# Side-chain changes in a minibinder against a Ferrimonas thioredoxin-like protein

The target was a thiol-disulfide isomerase or thioredoxin from Ferrimonas: MKLWLLVLALVSGSAMAYPGASSNETDPALERFIHLSRPQSLESVQIIAPDGAPFDLSQFKGQPVMINLWATWCPPCIRELPSLERFRQDFEPRGLQVAPVSIDRDITVVKPFLEELGIADLETWYDTSNQIGKILPTDLIPASFILDAEGNLVGFVRSFIDWDSPAVRATMEQYLPEAAAQ

The starting design was a 91-residue minibinder: SDFYEEGLTEEEYEEFMRIKNEYRDIMDDLQDLGREYEGDPETARRIKREYEELLRMYDEALEESENMREFRRAFRRLRRKYERFVRRVRR

Predicted structure:
Amino acid sequence: MKLWLLVLALVSGSAMAYPGASSNETDPALERFIHLSRPQSLESVQIIAPDGAPFDLSQFKGQPVMINLWATWCPPCIRELPSLERFRQDFEPRGLQVAPVSIDRDITVVKPFLEELGIADLETWYDTSNQIGKILPTDLIPASFILDAEGNLVGFVRSFIDWDSPAVRATMEQYLPEAAAQ
Amino acid sequence: SDFYEEGLTEEEYEEFMRIKNEYRDIMDDLQDLGREYEGDPETARRIKREYEELLRMYDEALEESENMREFRRAFRRLRRKYERFVRRVRR
Repeated sequence: MKLWLLVLALVSGSAMAYPGASSNETDPALERFIHLSRPQSLESVQIIAPDGAPFDLSQFKGQPVMINLWATWCPPCIRELPSLERFRQDFEPRGLQVAPVSIDRDITVVKPFLEELGIADLETWYDTSNQIGKILPTDLIPASFILDAEGNLVGFVRSFIDWDSPAVRATMEQYLPEAAAQ
Repeated sequence: SDFYEEGLTEEEYEEFMRIKNEYRDIMDDLQDLGREYEGDPETARRIKREYEELLRMYDEALEESENMREFRRAFRRLRRKYERFVRRVRR
């Protein structure tokens, strides 16, 4: 970090912008987000709905959705779940669906696990056979992929995120439907 | 410390991914073992406790390792603990 600041200490920037311009809060996690300038079309894949029924990803169309990949064996994913659920409660009424997707091979352990965490109300889809990995880079979890209302990929992050972070929440507002965001 | 997010060589990254996949297989096998022993509540509770302990060990390996060598050593301890546990349960 200090290297280019020191290199740029040629003081050529001394005629620079107002230093009082507020960057009150930075969250290093913002650097891990990739916001696509052009929506990327995705092929549809079939996963499993919270009720156990087949679920095609195209069924999310009509509203933007954030797909969050997690597993009961993934410690960073588990740490993420409480803030993810709070984020979902705040953002779903504003028009962004939030869809956790467990990649556990045995889906029967997932609900009891969530009950122990005190978040039994968290709805989750299931991808027991890595169908999402056929269309998205899912080699590391937790990972979140943001689809627009047409089902195109418009952004993603492949790391732990504190979804309570005001900076993260502000960044996510760009994905809300314009009418709901005001 | 999240050593695995930055600064890994290609070979180190491939090793990290192999360890992650092996860890995933261990945890899936423990879930399967827990289902196999559903009819024996005492053994099922021991399996659940082991799952939680290995989860904590892996989390500590991710958070506290400063490089691949330390992470590899931490994972080897996890794997040995798992292997001994399964032998005790299956007799």

The site centred on the target's Trp73, Pro75 and Pro76, a largely nonpolar patch bordered by its charged Arg79, Arg105, Asp106, Glu116 and Asp139. The binder covered this surface with helices 1 and 2.

All structures were computed, and the outcomes describe predicted interface quality that no experiment has tested. Each variant carried one change to the binder and was compared with the template, the best design up to that point.

## Glu63Gln

Glu63, in binder helix 2, formed a salt bridge with target Arg79. Replacing it with glutamine was predicted to boost binding, and the variant became the template. The neutral Gln63, similar in length, still rested against target Arg79. The contacts did not explain why giving up the charge pair helped.

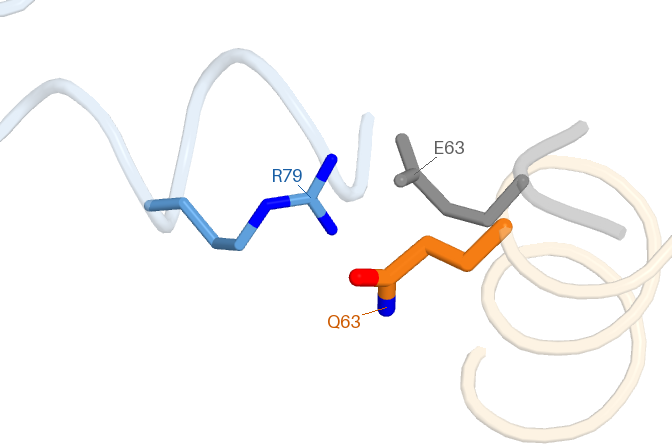
Glu63Gln beside target Arg79, with the old side chain in gray, the new one in orange and the target in blue. The close-ups each come from a single predicted structure, whose polar contacts are dashed; only those that persist from model to model count as bonds in the text.

## Asp59Ile

Isoleucine replaced Asp59 of binder helix 2, which lay against target Pro75 and paired with target Arg79. Predicted binding was much weaker, and the change was discarded. The variant could not be placed reliably on the target, so its contacts were unknown. A bulkier, branched side chain may have fitted poorly beside the proline ring.

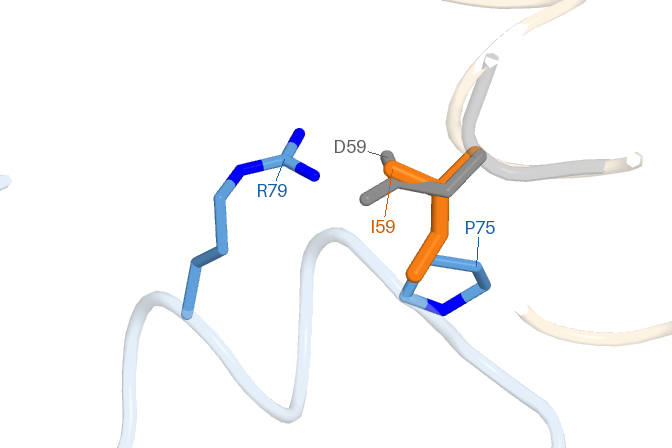
Asp59Ile superimposed on the template's pose, with target Pro75 and Arg79.

## Tyr51Trp

Tyr51, in binder helix 2, was changed to tryptophan. The tyrosine had leaned on target Trp73 and made hydrogen bonds to that residue's backbone and to target Thr72. The variant far outperformed the template in silico and replaced it.

Trp51 made neither hydrogen bond, and binder Gln31 also lost its bond to target Thr72. Instead, the indole packed against target Thr72, Trp73 and Phe113. The broader aromatic surface probably outweighed the lost polar contacts.

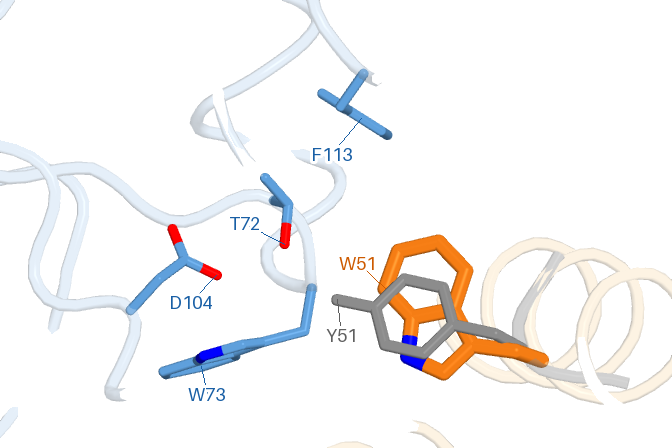
Tyr51Trp among target Thr72, Trp73, Asp104 and Phe113.

## Phe16Ser

Phe16, in binder helix 1, only grazed target Leu140. With serine there, predicted affinity was much lower, and the template was kept. Ser16 had no lasting target contact, and the binder shifted. Its Lys20 and Arg24 lost hydrogen bonds to the target backbone at Asp139 and Ile103, and its Leu55 left target Ile78. The phenyl ring may have supported the binder's own packing and so positioned these residues.

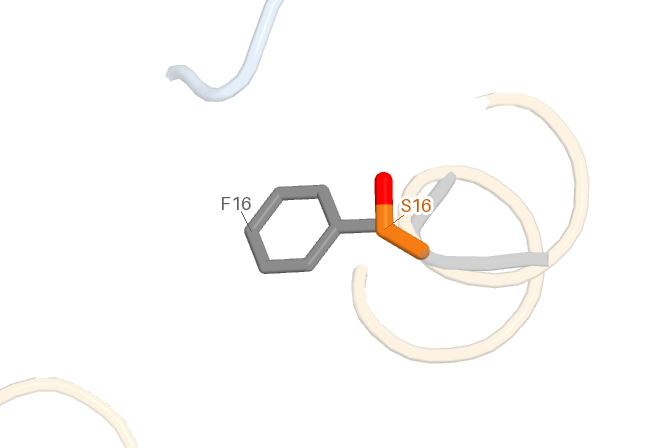
Phe16Ser with the old binder overlaid on the new pose and no target residue near enough to draw.

## Asp59Ala

Binder Asp59, which touched target Pro75 and formed a salt bridge with target Arg79, was shortened to alanine. Predicted binding was essentially unchanged, and aspartate stayed. Ala59 kept the proline contact, while binder Asp2 took up a salt bridge with target Arg79. The charge at position 59 therefore seemed dispensable when the side chain was small, perhaps because another acid could stand in.

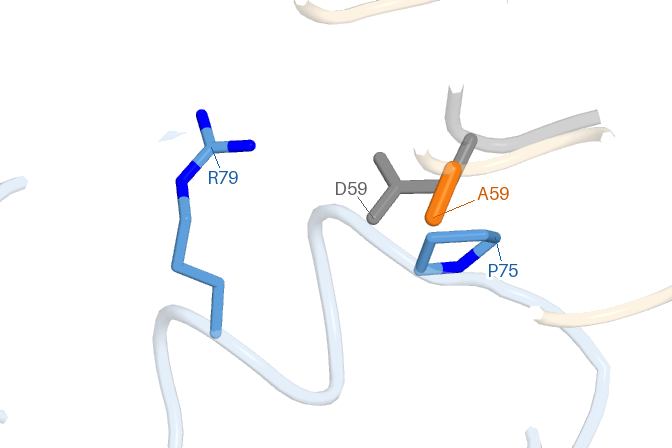
Asp59Ala with target Pro75 and Arg79.

## Glu5Asp

Glu5, in a loop near the binder's N terminus, had paired with target Arg32 in the starting design but only brushed it in the template. Changing it to aspartate left predicted affinity about the same and was not carried forward. The shorter acid made no persistent target contact, suggesting that this position contributed little.

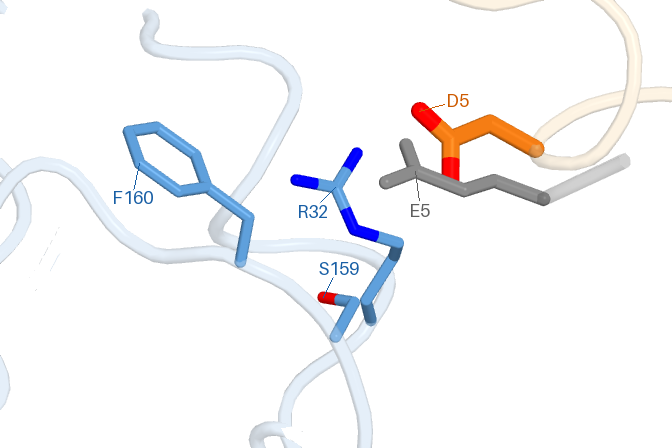
Glu5Asp near target Arg32, Ser159 and Phe160.

## Asp59Leu

Leucine was placed at binder position 59, where aspartate contacted target Pro75 and Arg79. The variant underperformed by a wide margin in silico and was dropped.

Leu59 still met target Pro75, but the salt bridge was gone and the binder moved. Its Met17 and Lys20 lost contacts with target Asp139, and its Arg24 switched from the backbone of target Ile103 to that of target Thr138. Binder Gln31 gained hydrogen bonds to target Thr72 and Asp104. Since alanine had been tolerated, added bulk was a likelier cause than lost charge.

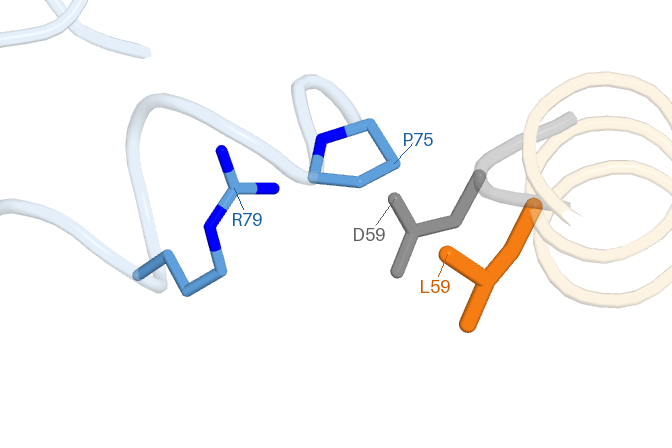
Asp59Leu with target Pro75 and Arg79.

## Met27Gly

Met27, in binder helix 1, lay against target Trp73. Its replacement by glycine was predicted to diminish binding, so methionine was retained. Gly27 had no stable target contact. Binder Trp51 also came away from target Thr72 and Phe113, and binder Leu55 from target Ile78. New contacts from binder Tyr13, Lys20 and Arg24 did not compensate. Glycine probably left a gap beside the target's tryptophan and may have loosened the helix.

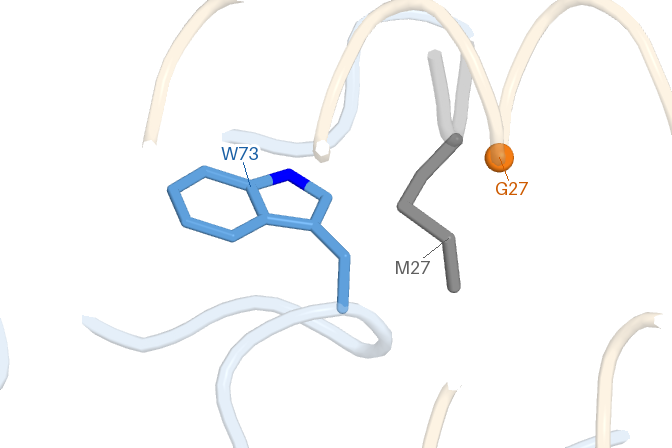
Met27Gly next to target Trp73.

## Tyr13Asn

Asparagine replaced Tyr13 of binder helix 1, which made only glancing contact with target Asp139 and Leu140 in the template. Predicted binding was weaker, and the template stood. Asn13 did not engage the target consistently, and binder Arg24 lost its hydrogen bond to the backbone of target Ile103. The larger ring may have helped seat this end of the helix.

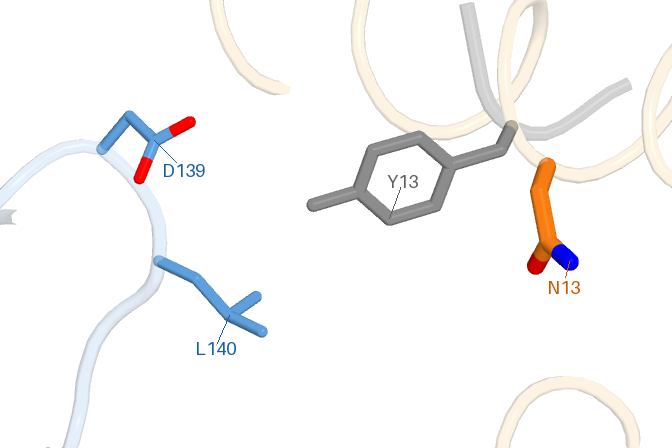
Tyr13Asn with target Asp139 and Leu140.

## Leu62Met

Leu62, in binder helix 2, sat against target Pro76 and was exchanged for methionine. Predicted affinity fell sharply, and the change was rejected. Met62 failed to hold the contact, while binder Leu55 and Tyr58 lost their packing on target Ile78 and Pro75, respectively. Binder Arg24 and Gln31 gained contacts with target Ile103 and Thr72. Although also hydrophobic, the flexible, unbranched methionine apparently could not reproduce leucine's fit.

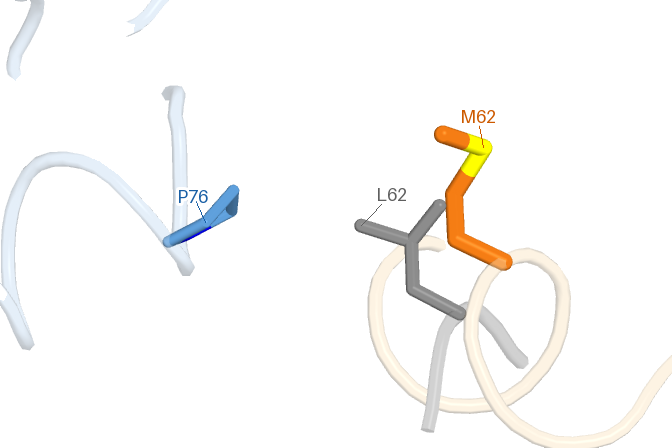
Leu62Met beside target Pro76.

## Glu52Arg

Glu52, in binder helix 2, lay close to target Glu116, another acid. Changing it to arginine gave stronger predicted binding, and this variant became the template. Arg52 formed a salt bridge with target Glu116, and binder Asp2 gained one with target Arg79. Relief of the repulsion between two negative charges was the likely benefit, possibly aided by the new pairing.

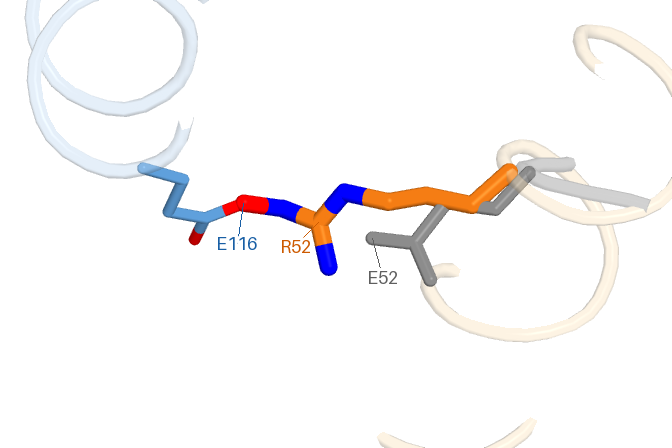
Glu52Arg beside target Glu116.

## Arg24Glu

Arg24, in binder helix 1, rested on target Trp73 in the template. Reversing its charge with glutamate was predicted to diminish binding greatly, and arginine was kept. No dependable bound arrangement emerged, so the cause could not be traced to particular contacts. Arginine's long chain and positive, planar tip generally suit an indole ring, and a shorter acid may have been a poor substitute.

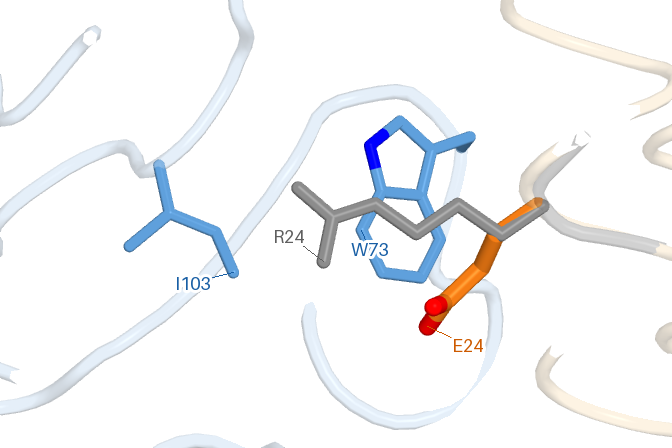
Arg24Glu superimposed on the template's pose, with target Trp73 and Ile103.

## Asp59Arg

Binder Asp59, still against target Pro75 and paired with target Arg79, was changed to arginine. Predicted affinity was lower, and the template was unchanged. Arg59 kept the proline contact without the salt bridge, and binder Gln63 parted from target Arg79. Binder Glu5, Arg35 and Leu62 gained contacts with target Arg79, Asp106 and Pro75, respectively. Size again seemed the common factor, perhaps compounded here by a like charge near the target's arginine.

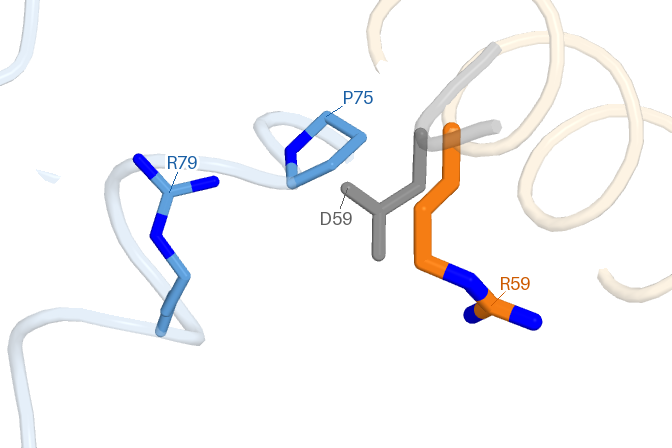
Asp59Arg with target Pro75 and Arg79.

## Leu62Val

Valine replaced binder Leu62, the partner of target Pro76. The variant underperformed in silico and was set aside. Val62 made no sustained contact with the target, probably because it was too short. Together with the methionine result, this suggested that the position needed both leucine's reach and its shape.

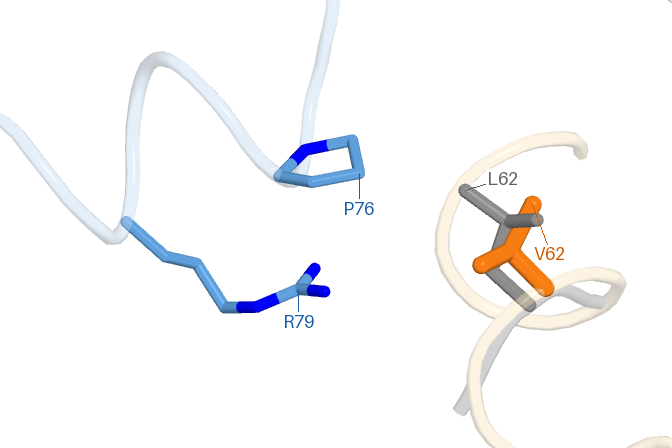
Leu62Val with target Pro76 and Arg79.

## Tyr58Val

Tyr58, in binder helix 2, packed against target Pro75. With valine in its place, predicted binding was far weaker, so tyrosine remained. Val58 still touched the proline, but binder Asp2 lost its salt bridge to target Arg79, and binder Lys20 its hydrogen bond to the backbone of target Asp139. Aromatic rings pack well on proline, and valine's smaller surface probably offered less support.

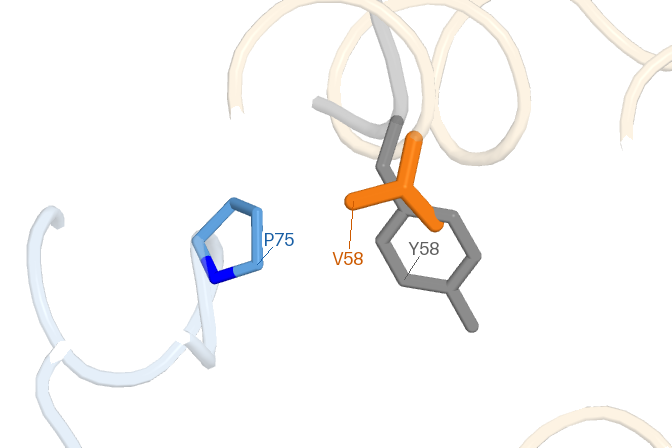
Tyr58Val beside target Pro75.

## Lys20Leu

Lys20, in binder helix 1, hydrogen-bonded to the backbone of target Asp139 and lay along target Leu140. A leucine variant performed about as well as the template in silico and was not adopted. Leu20 only skimmed target Trp73, Asp139 and Leu140. The lysine's hydrogen bond thus appeared nonessential, and its loss alone was unlikely to explain the declines in other variants.

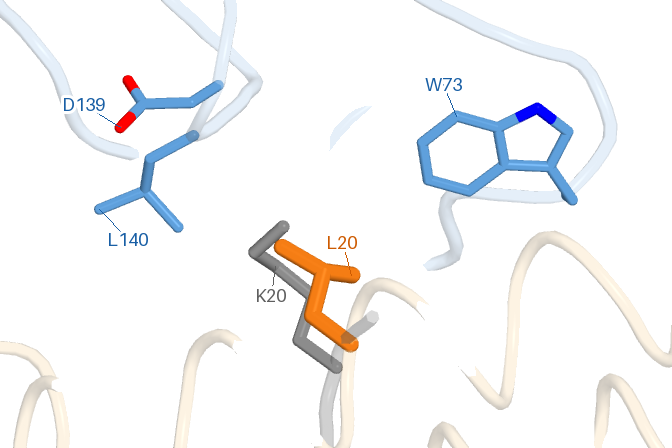
Lys20Leu among target Trp73, Asp139 and Leu140.

## Arg52His

Binder Arg52, which formed a salt bridge with target Glu116, was changed to histidine. Predicted affinity was comparable, and arginine was retained. His52 hydrogen-bonded to target Glu116 and packed against target Phe113. These contacts may have substituted for the salt bridge, or removing the original acid may have mattered more than supplying a full positive charge.

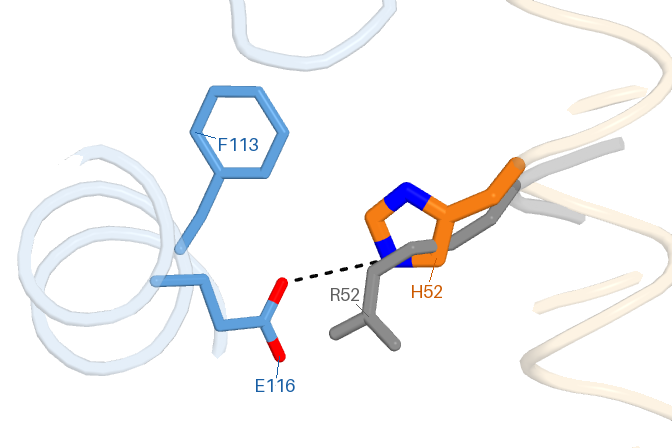
Arg52His with target Phe113 and Glu116.

## Tyr51Trp, Glu52Arg and Glu63Gln combined

The best design carried Tyr51Trp, Glu52Arg and Glu63Gln, with the tryptophan giving the largest predicted gain. It far outperformed the starting design in silico, and its interface was modelled with confidence.

Its sequence was: SDFYEEGLTEEEYEEFMRIKNEYRDIMDDLQDLGREYEGDPETARRIKREWRELLRMYDEALQESENMREFRRAFRRLRRKYERFVRRVRR

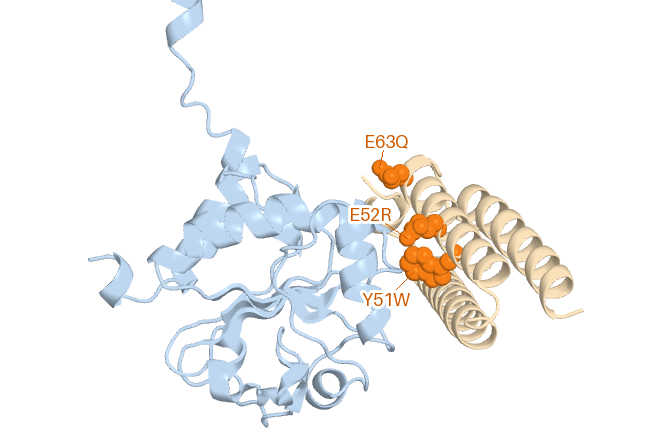
The final complex, with the target in pale blue, the binder in pale orange and the side chains changed from the start as orange spheres.

## What the predictions favored

The predictions favored close nonpolar packing around the target's Trp73 and its Pro75 and Pro76. Tryptophan at binder position 51 spanned target Thr72, Trp73 and Phe113, while the long side chains of binder Arg24 and Met27 also lay on the target's indole. Binder Tyr23 and Leu55 completed this cluster but were not varied. The prolines were best served by tyrosine at binder position 58, leucine at 62 and a small residue, aspartate or alanine, at 59.

At the rim, the models preferred arginine or histidine to glutamate at binder position 52, opposite target Glu116, and glutamine to glutamate at 63. Individual polar contacts were often expendable, and binder positions 5 and 20 each tolerated the one change tried.

Within the binder, the predictions argued against bulk at 59, an acid at 24, glycine at 27, valine at 58, and methionine or valine at 62. They also favored keeping the aromatic Tyr13 and Phe16, even though both made little direct contact with the target.